User: The target is an S-protein homolog from Linum tenue, possibly just one domain of it: MGKQTTTTTTTIGSSPAAVEKVVEDGPPKPTRVTITNGLTSQLTVHCKSKDDDLGTKVLPNNASFSWHFTPSVFWNTLFFCSFDWEGNTGGLKRFDIYVEKRDLLRCLDCNWLINQSGPCLYNKEAKAYDKCYSFRS

The starting nanobody is: QVQLQESGGGLVQAGGSLRLSCAASGSITSDYVLTWYRQAPGKQREWVATMQIGEPPTYASSVEGRFTLSRDNAKNTVYLQMNSLKPEDTAVYYCNLFQDFGRYWGQGTQVTVSS

A model of the two together, with the target as the first chain:
Amino acid sequence: MGKQTTTTTTTIGSSPAAVEKVVEDGPPKPTRVTITNGLTSQLTVHCKSKDDDLGTKVLPNNASFSWHFTPSVFWNTLFFCSFDWEGNTGGLKRFDIYVEKRDLLRCLDCNWLINQSGPCLYNKEAKAYDKCYSFRS
Amino acid sequence: QVQLQESGGGLVQAGGSLRLSCAASGSITSDYVLTWYRQAPGKQREWVATMQIGEPPTYASSVEGRFTLSRDNAKNTVYLQMNSLKPEDTAVYYCNLFQDFGRYWGQGTQVTVSS
Repeated sequence: MGKQTTTTTTTIGSSPAAVEKVVEDGPPKPTRVTITNGLTSQLTVHCKSKDDDLGTKVLPNNASFSWHFTPSVFWNTLFFCSFDWEGNTGGLKRFDIYVEKRDLLRCLDCNWLINQSGPCLYNKEAKAYDKCYSFRS
Repeated sequence: QVQLQESGGGLVQAGGSLRLSCAASGSITSDYVLTWYRQAPGKQREWVATMQIGEPPTYASSVEGRFTLSRDNAKNTVYLQMNSLKPEDTAVYYCNLFQDFGRYWGQGTQVTVSS
């Protein structure tokens, strides 16, 4: 049984909730991204894309925020974030939390846990956050 | 670009009070997060308090009830009112501002609490 770190706070502005009205040839299905603070300290995070600025969030231990959007086949959707916390050394931490080329076919509900060493994506088959990455500085 | 300047530190007897200021200049957004940290010699930097616009301030348990954050919008200044000071509050206090993918630090102000 995978370990669930589940304090969920959903407070974000609109991405279009693309309800399906039948997706015939096409456009990608709606995507939800969730960021959960896996640190023992507060996590300050700011995420944005070309079109949306999600604002700065201060997340206590185990808290989360999430948003929805419909990926665009023409514009290669990208959301990027910066992160800071108590004890973070070596500068502000950055990560591209959603990259359409990387993520479109691997998650519609992309759940990230943020650790000191980097963000980890939830793997539904393993029931674990086992797809981990390094922050970029 | 943002610059931060702390002030208000000094020497005070236990039980006394000080008010620290963190004055911010430059392009300040409406969604910044300002945090006070402190560091005593030989110890790791320690979180003290955090202010985010639109949210209640938060405090470390060691200072809750004694320290209070407030803000003067006209001066772009955040204050840390420190009451009932103890010798263990002795440290260099730093303000930190996070906004728009930038992290900014002041140079710190010394607080010394003598018995």

How does it sit?

Expert: Numbering each chain sequentially, CDR3 residues F98 and F101 lie across the target's strands around H46 and S82, while D100 and R103 form salt bridges with the target's K48 and D84. From CDR1 and CDR2, D31 and Q52 hydrogen-bond to the backbone of target T56, and framework Y37 and W47 meet target E86. All structures and binding outcomes here are computed, not measured.

User: What does D31S+F101P do to the nanobody?

Expert: It is predicted to weaken binding, and the variant has no reliable placement. D31 loses the carboxylate that bonds to target T56, and proline replaces a ring that covers target H46, K48 and F80 through S82. Either could be responsible. The starting design remains the template, the best so far on which each variant is built.

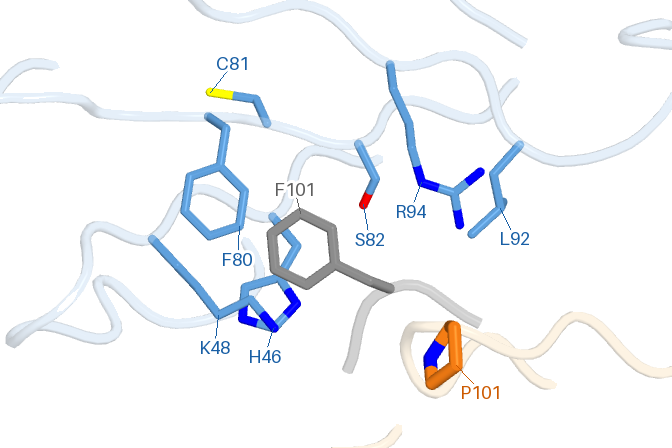
F101P near target H46, K48 and F80, with the old side chain gray, the new one orange and target residues blue. The close-ups each come from a single predicted structure, whose polar contacts are dashed; a bond that most other predictions lack is treated as absent in the text.

User: And F101Y alone?

Expert: This is predicted to weaken binding. Tyrosine only adds a hydroxyl, yet no dependable pose emerges. The site beside target H46 and F80 may lack room for a longer ring system. F101 stays.

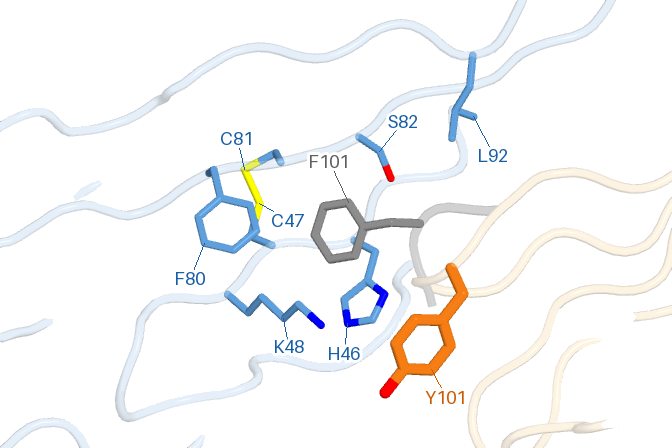
F101Y laid onto the template's pose, near target H46, K48 and F80.

User: What about F98I?

Expert: That swap is predicted to strengthen binding. Isoleucine keeps phenylalanine's contacts with target T44 and D84 but gives up H46, T56, S82 and L92, while the backbone of binder F101 gains a hydrogen bond to target R94. A smaller hydrophobic side chain may let CDR3 settle better. This becomes the template.

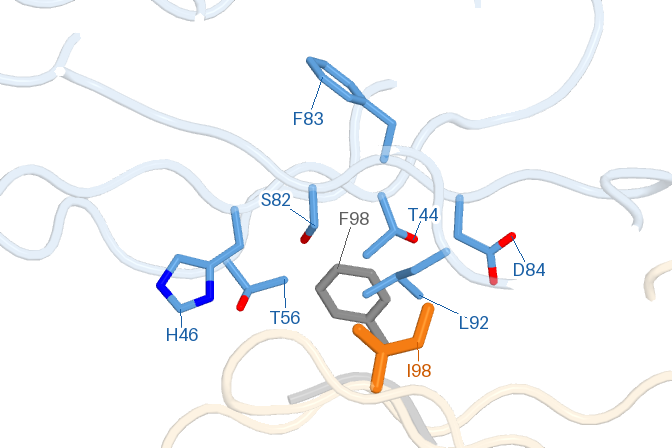
F98I among target T44, H46, D84 and L92.

User: How does I98R+G102A fare?

Expert: It is predicted to weaken binding greatly, leaving the pose uncertain. Arginine puts a long, charged chain where isoleucine rests against target T44 and D84. Alanine restricts the loop where glycine only grazes target L92. Their effects cannot be separated, and neither is kept.

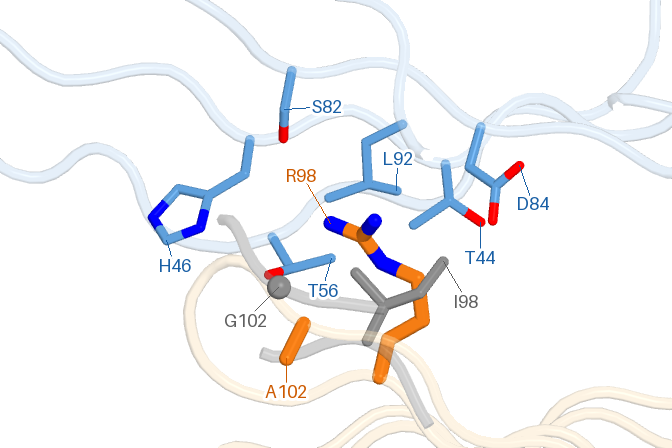
I98R+G102A near target T44, D84 and L92.

User: And N96R+I98N+R103F?

Expert: Together they are predicted to weaken binding sharply, with no trustworthy arrangement. N96 only brushes target D84, but the other swaps make position 98 polar and remove R103's salt bridge to D84. Any compensation from the new arginine appears insufficient, so the template holds.

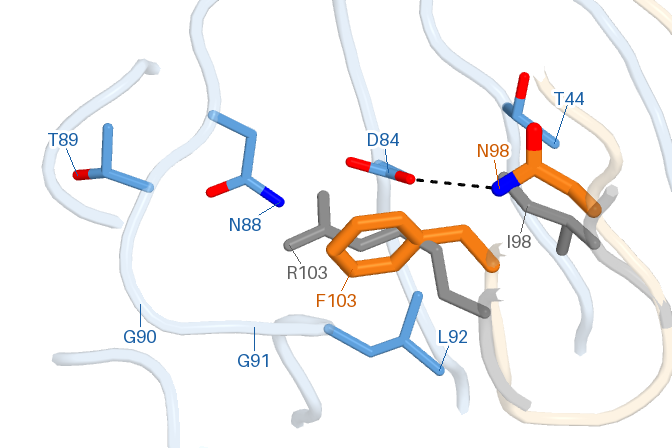
R103F and I98N near target T44, D84 and L92.

User: What happens with F101Q+G102S+R103K?

Expert: This variant is predicted to strengthen binding greatly and becomes the template. Q101 keeps most of the ring's contacts and adds hydrogen bonds to the backbone of target H46 and F80. K103 preserves the salt bridge to target D84 and adds a bond to the G90 backbone. S102, like glycine, only skims target L92, and binder D100 now sits near the like-charged target D53. The new backbone bonds plausibly explain the gain, though no swap is isolated.

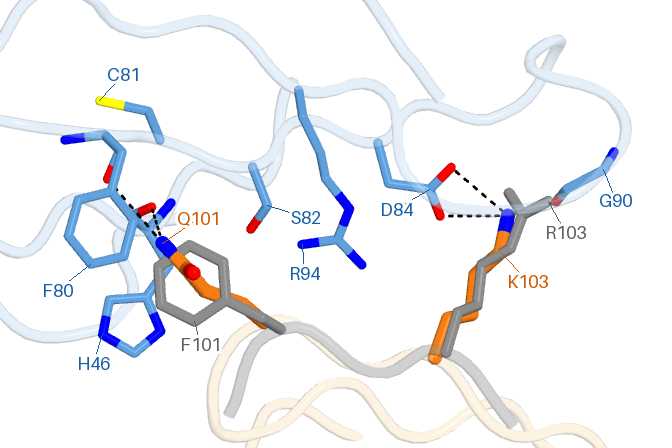
F101Q and R103K with target H46, F80, D84 and G90.

User: How about Q52E+I98P?

Expert: The pair is predicted to weaken binding severely, and no convincing pose forms. If Q52 donates its hydrogen bond to the target's T56 backbone, glutamate cannot substitute. Proline may distort CDR3 where I98 now touches target T44, D84 and L92. Both are dropped.

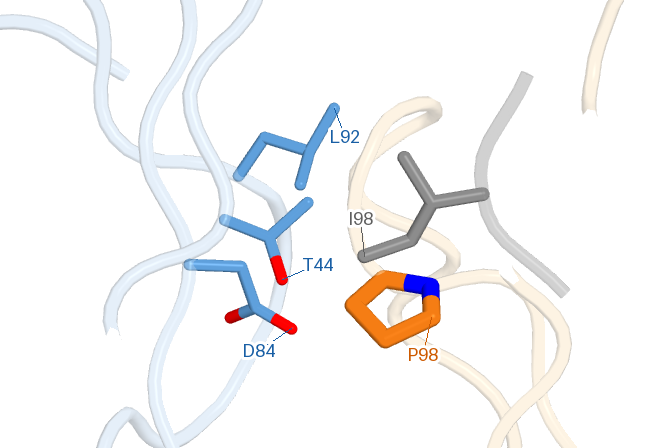
I98P laid onto the template's pose, near target T44, D84 and L92.

User: What does T50I+Q101T+K103E do?

Expert: It is predicted to weaken binding by a wide margin, with the placement unresolved. Isoleucine cannot make T50's hydrogen bond to target Q42, threonine is probably too short for Q101's bonds, and glutamate sets a negative charge beside target D84. Any could contribute, and none is kept.

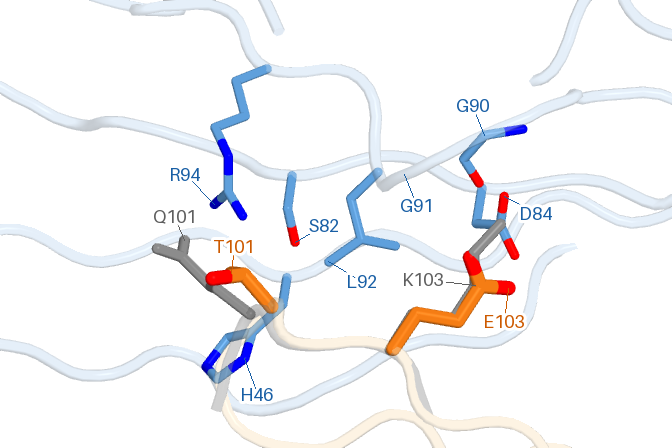
Q101T and K103E laid onto the template's pose, near target H46, S82 and D84.

User: And S102H+K103L?

Expert: These are also predicted to weaken binding greatly, without a reliable pose. Leucine can offer neither lysine's salt bridge to target D84 nor its hydrogen bond to G90. That is the more obvious loss, although histidine could also crowd target L92. The template is unchanged.

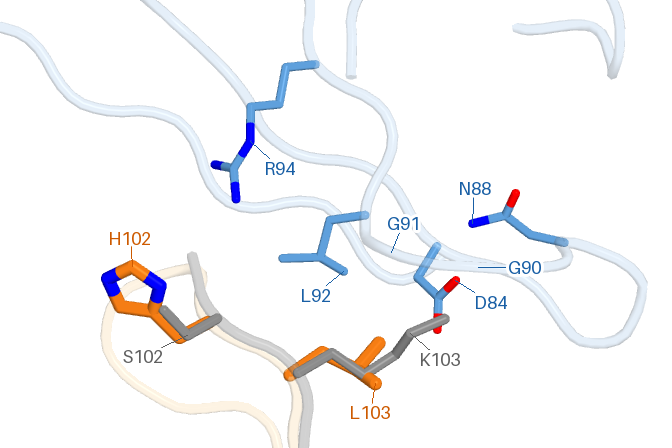
S102H+K103L laid onto the template's pose, near target D84, G90 and L92.

User: What about T35K+E55Q?

Expert: This pair is predicted to strengthen binding and is carried forward. T35 scarcely reaches target Q42, whereas K35 hydrogen-bonds to target T44 and forms a salt bridge with D84. Position 55 has no steady contact before or after, so lysine is the likelier contributor, though it is not tried alone. Elsewhere, binder D31 and K103 gain hydrogen bonds to target T56 and the N88 backbone respectively, while binder W47 loses its backbone bond to target E86.

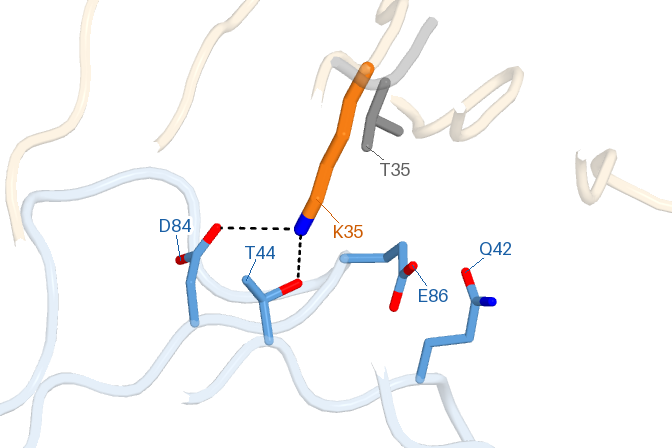
T35K with target Q42, T44 and D84.

User: How does D100G+Q101I fare?

Expert: It is predicted to weaken binding sharply, and the pose becomes uncertain. Glycine removes the possible repulsion from target D53, but also the salt bridge to K48. Isoleucine has no amide for bonding to the target's H46 and F80 backbone. The template stays.

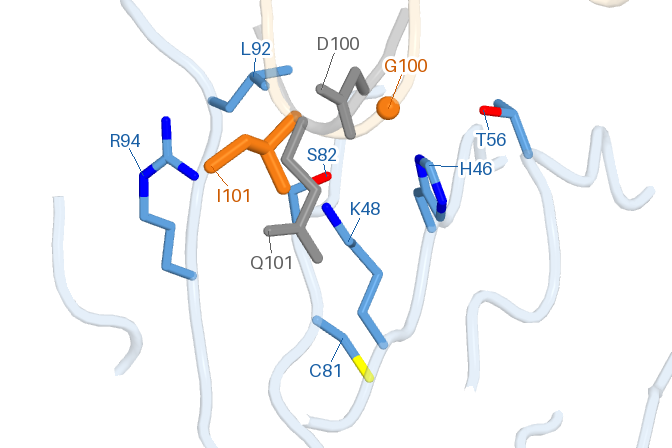
D100G+Q101I laid onto the template's pose, near target H46, K48 and S82.

User: And D31V+S102D?

Expert: The combination is predicted to weaken binding heavily, with no settled placement. Valine cannot reproduce D31's hydrogen bonds to target T56. S102 has little contact to lose, but aspartate adds negative charge to a loop already near target D53 and D84. Neither swap is retained.

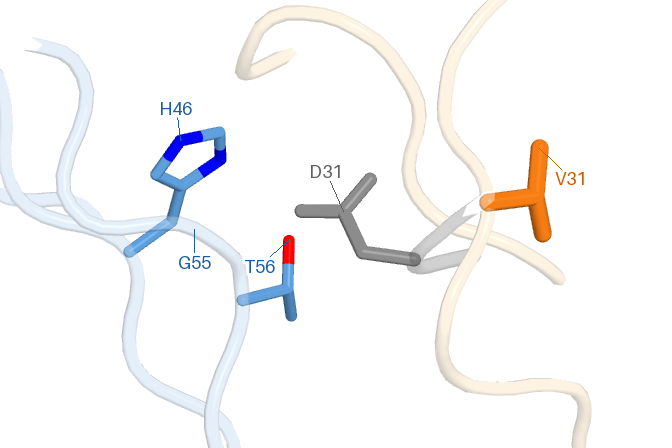
D31V laid onto the template's pose, near target H46, G55 and T56.

User: What happens with K35T+D100G+Q101M?

Expert: This is predicted to weaken binding greatly, and no credible pose appears. The salt bridges to target D84 from K35 and to target K48 from D100 are both removed. Methionine has roughly glutamine's reach but lacks its hydrogen-bonding amide. The blame cannot be divided, and the template stands.

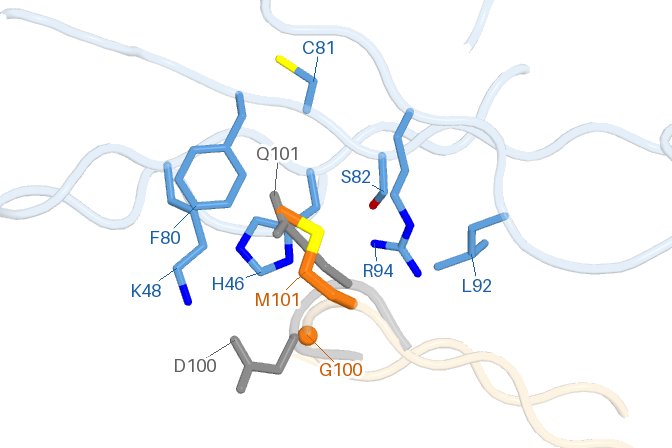
Q101M and D100G near target H46, K48 and F80.

User: How about D31Y+V33I+I98Y?

Expert: These swaps are predicted to weaken binding severely, leaving no dependable pose. All add bulk: D31 bonds to target T56, V33 rests against target T44, T56 and V58, and I98 also meets T44. Crowding is a reasonable guess, as is the loss of D31's carboxylate. None is carried forward.

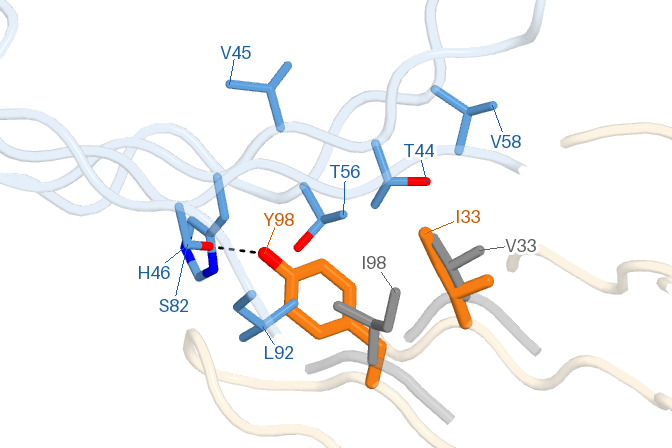
I98Y and V33I near target T44, T56 and V58.

User: And D31M?

Expert: On its own, it is predicted to weaken binding greatly. Methionine only brushes target T56, where aspartate makes hydrogen bonds, and binder V33 loses contact with target T44. This suggests D31 anchors CDR1, which fits the setbacks in the variants carrying serine, valine or tyrosine there. D31 stays.

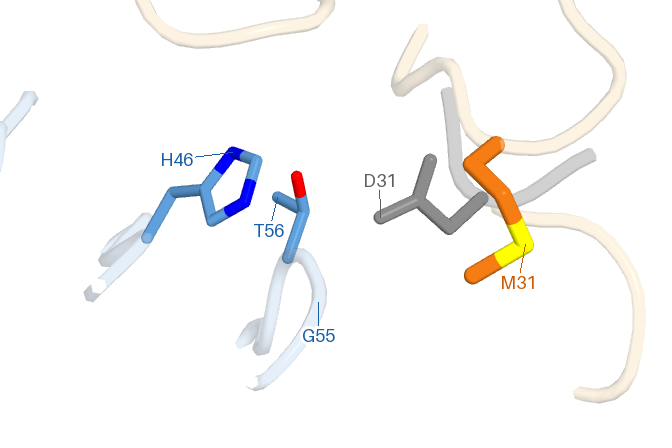
D31M near target H46, G55 and T56.

User: Which design comes out best overall?

Expert: The template carrying T35K+E55Q+F98I+F101Q+G102S+R103K, which has a confidently modelled interface and is predicted to bind far more strongly than the start.

Its sequence is: QVQLQESGGGLVQAGGSLRLSCAASGSITSDYVLKWYRQAPGKQREWVATMQIGQPPTYASSVEGRFTLSRDNAKNTVYLQMNSLKPEDTAVYYCNLIQDQSKYWGQGTQVTVSS

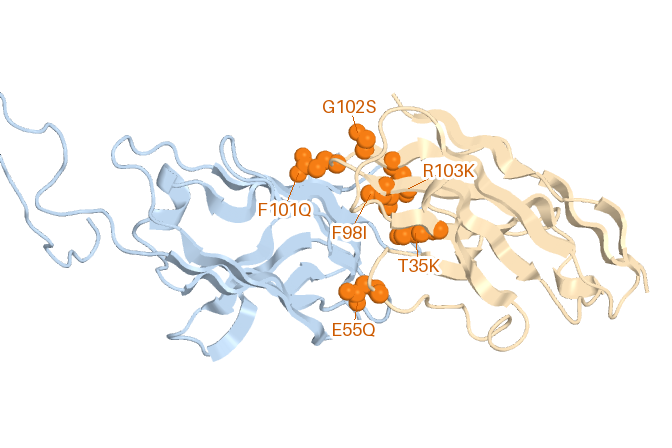
The final complex, with the target pale blue, the binder pale orange and side chains that differ from the start as orange spheres.

User: What does this target want from a binder?

Expert: The predictions favor polar side chains that reach its backbone and charged groups, around a compact hydrophobic contact. On the binder, that means aspartate at 31 for target T56, glutamine at 101 for the H46 and F80 backbone, lysines at 35 and 103 for D84, and isoleucine rather than phenylalanine at 98 against T44. Binder D100 pairs with target K48, T50 and Q52 supply hydrogen bonds, and V33, Y37 and W47 add surface contact.

The clearest things to avoid are methionine at 31 and tyrosine at 101, each unfavorable alone. On the looser evidence of combined swaps, the predictions also disfavor proline in CDR3, polar or bulky residues at 98, glycine at 100, aliphatic replacements for Q101, and losing the positive charge at 103.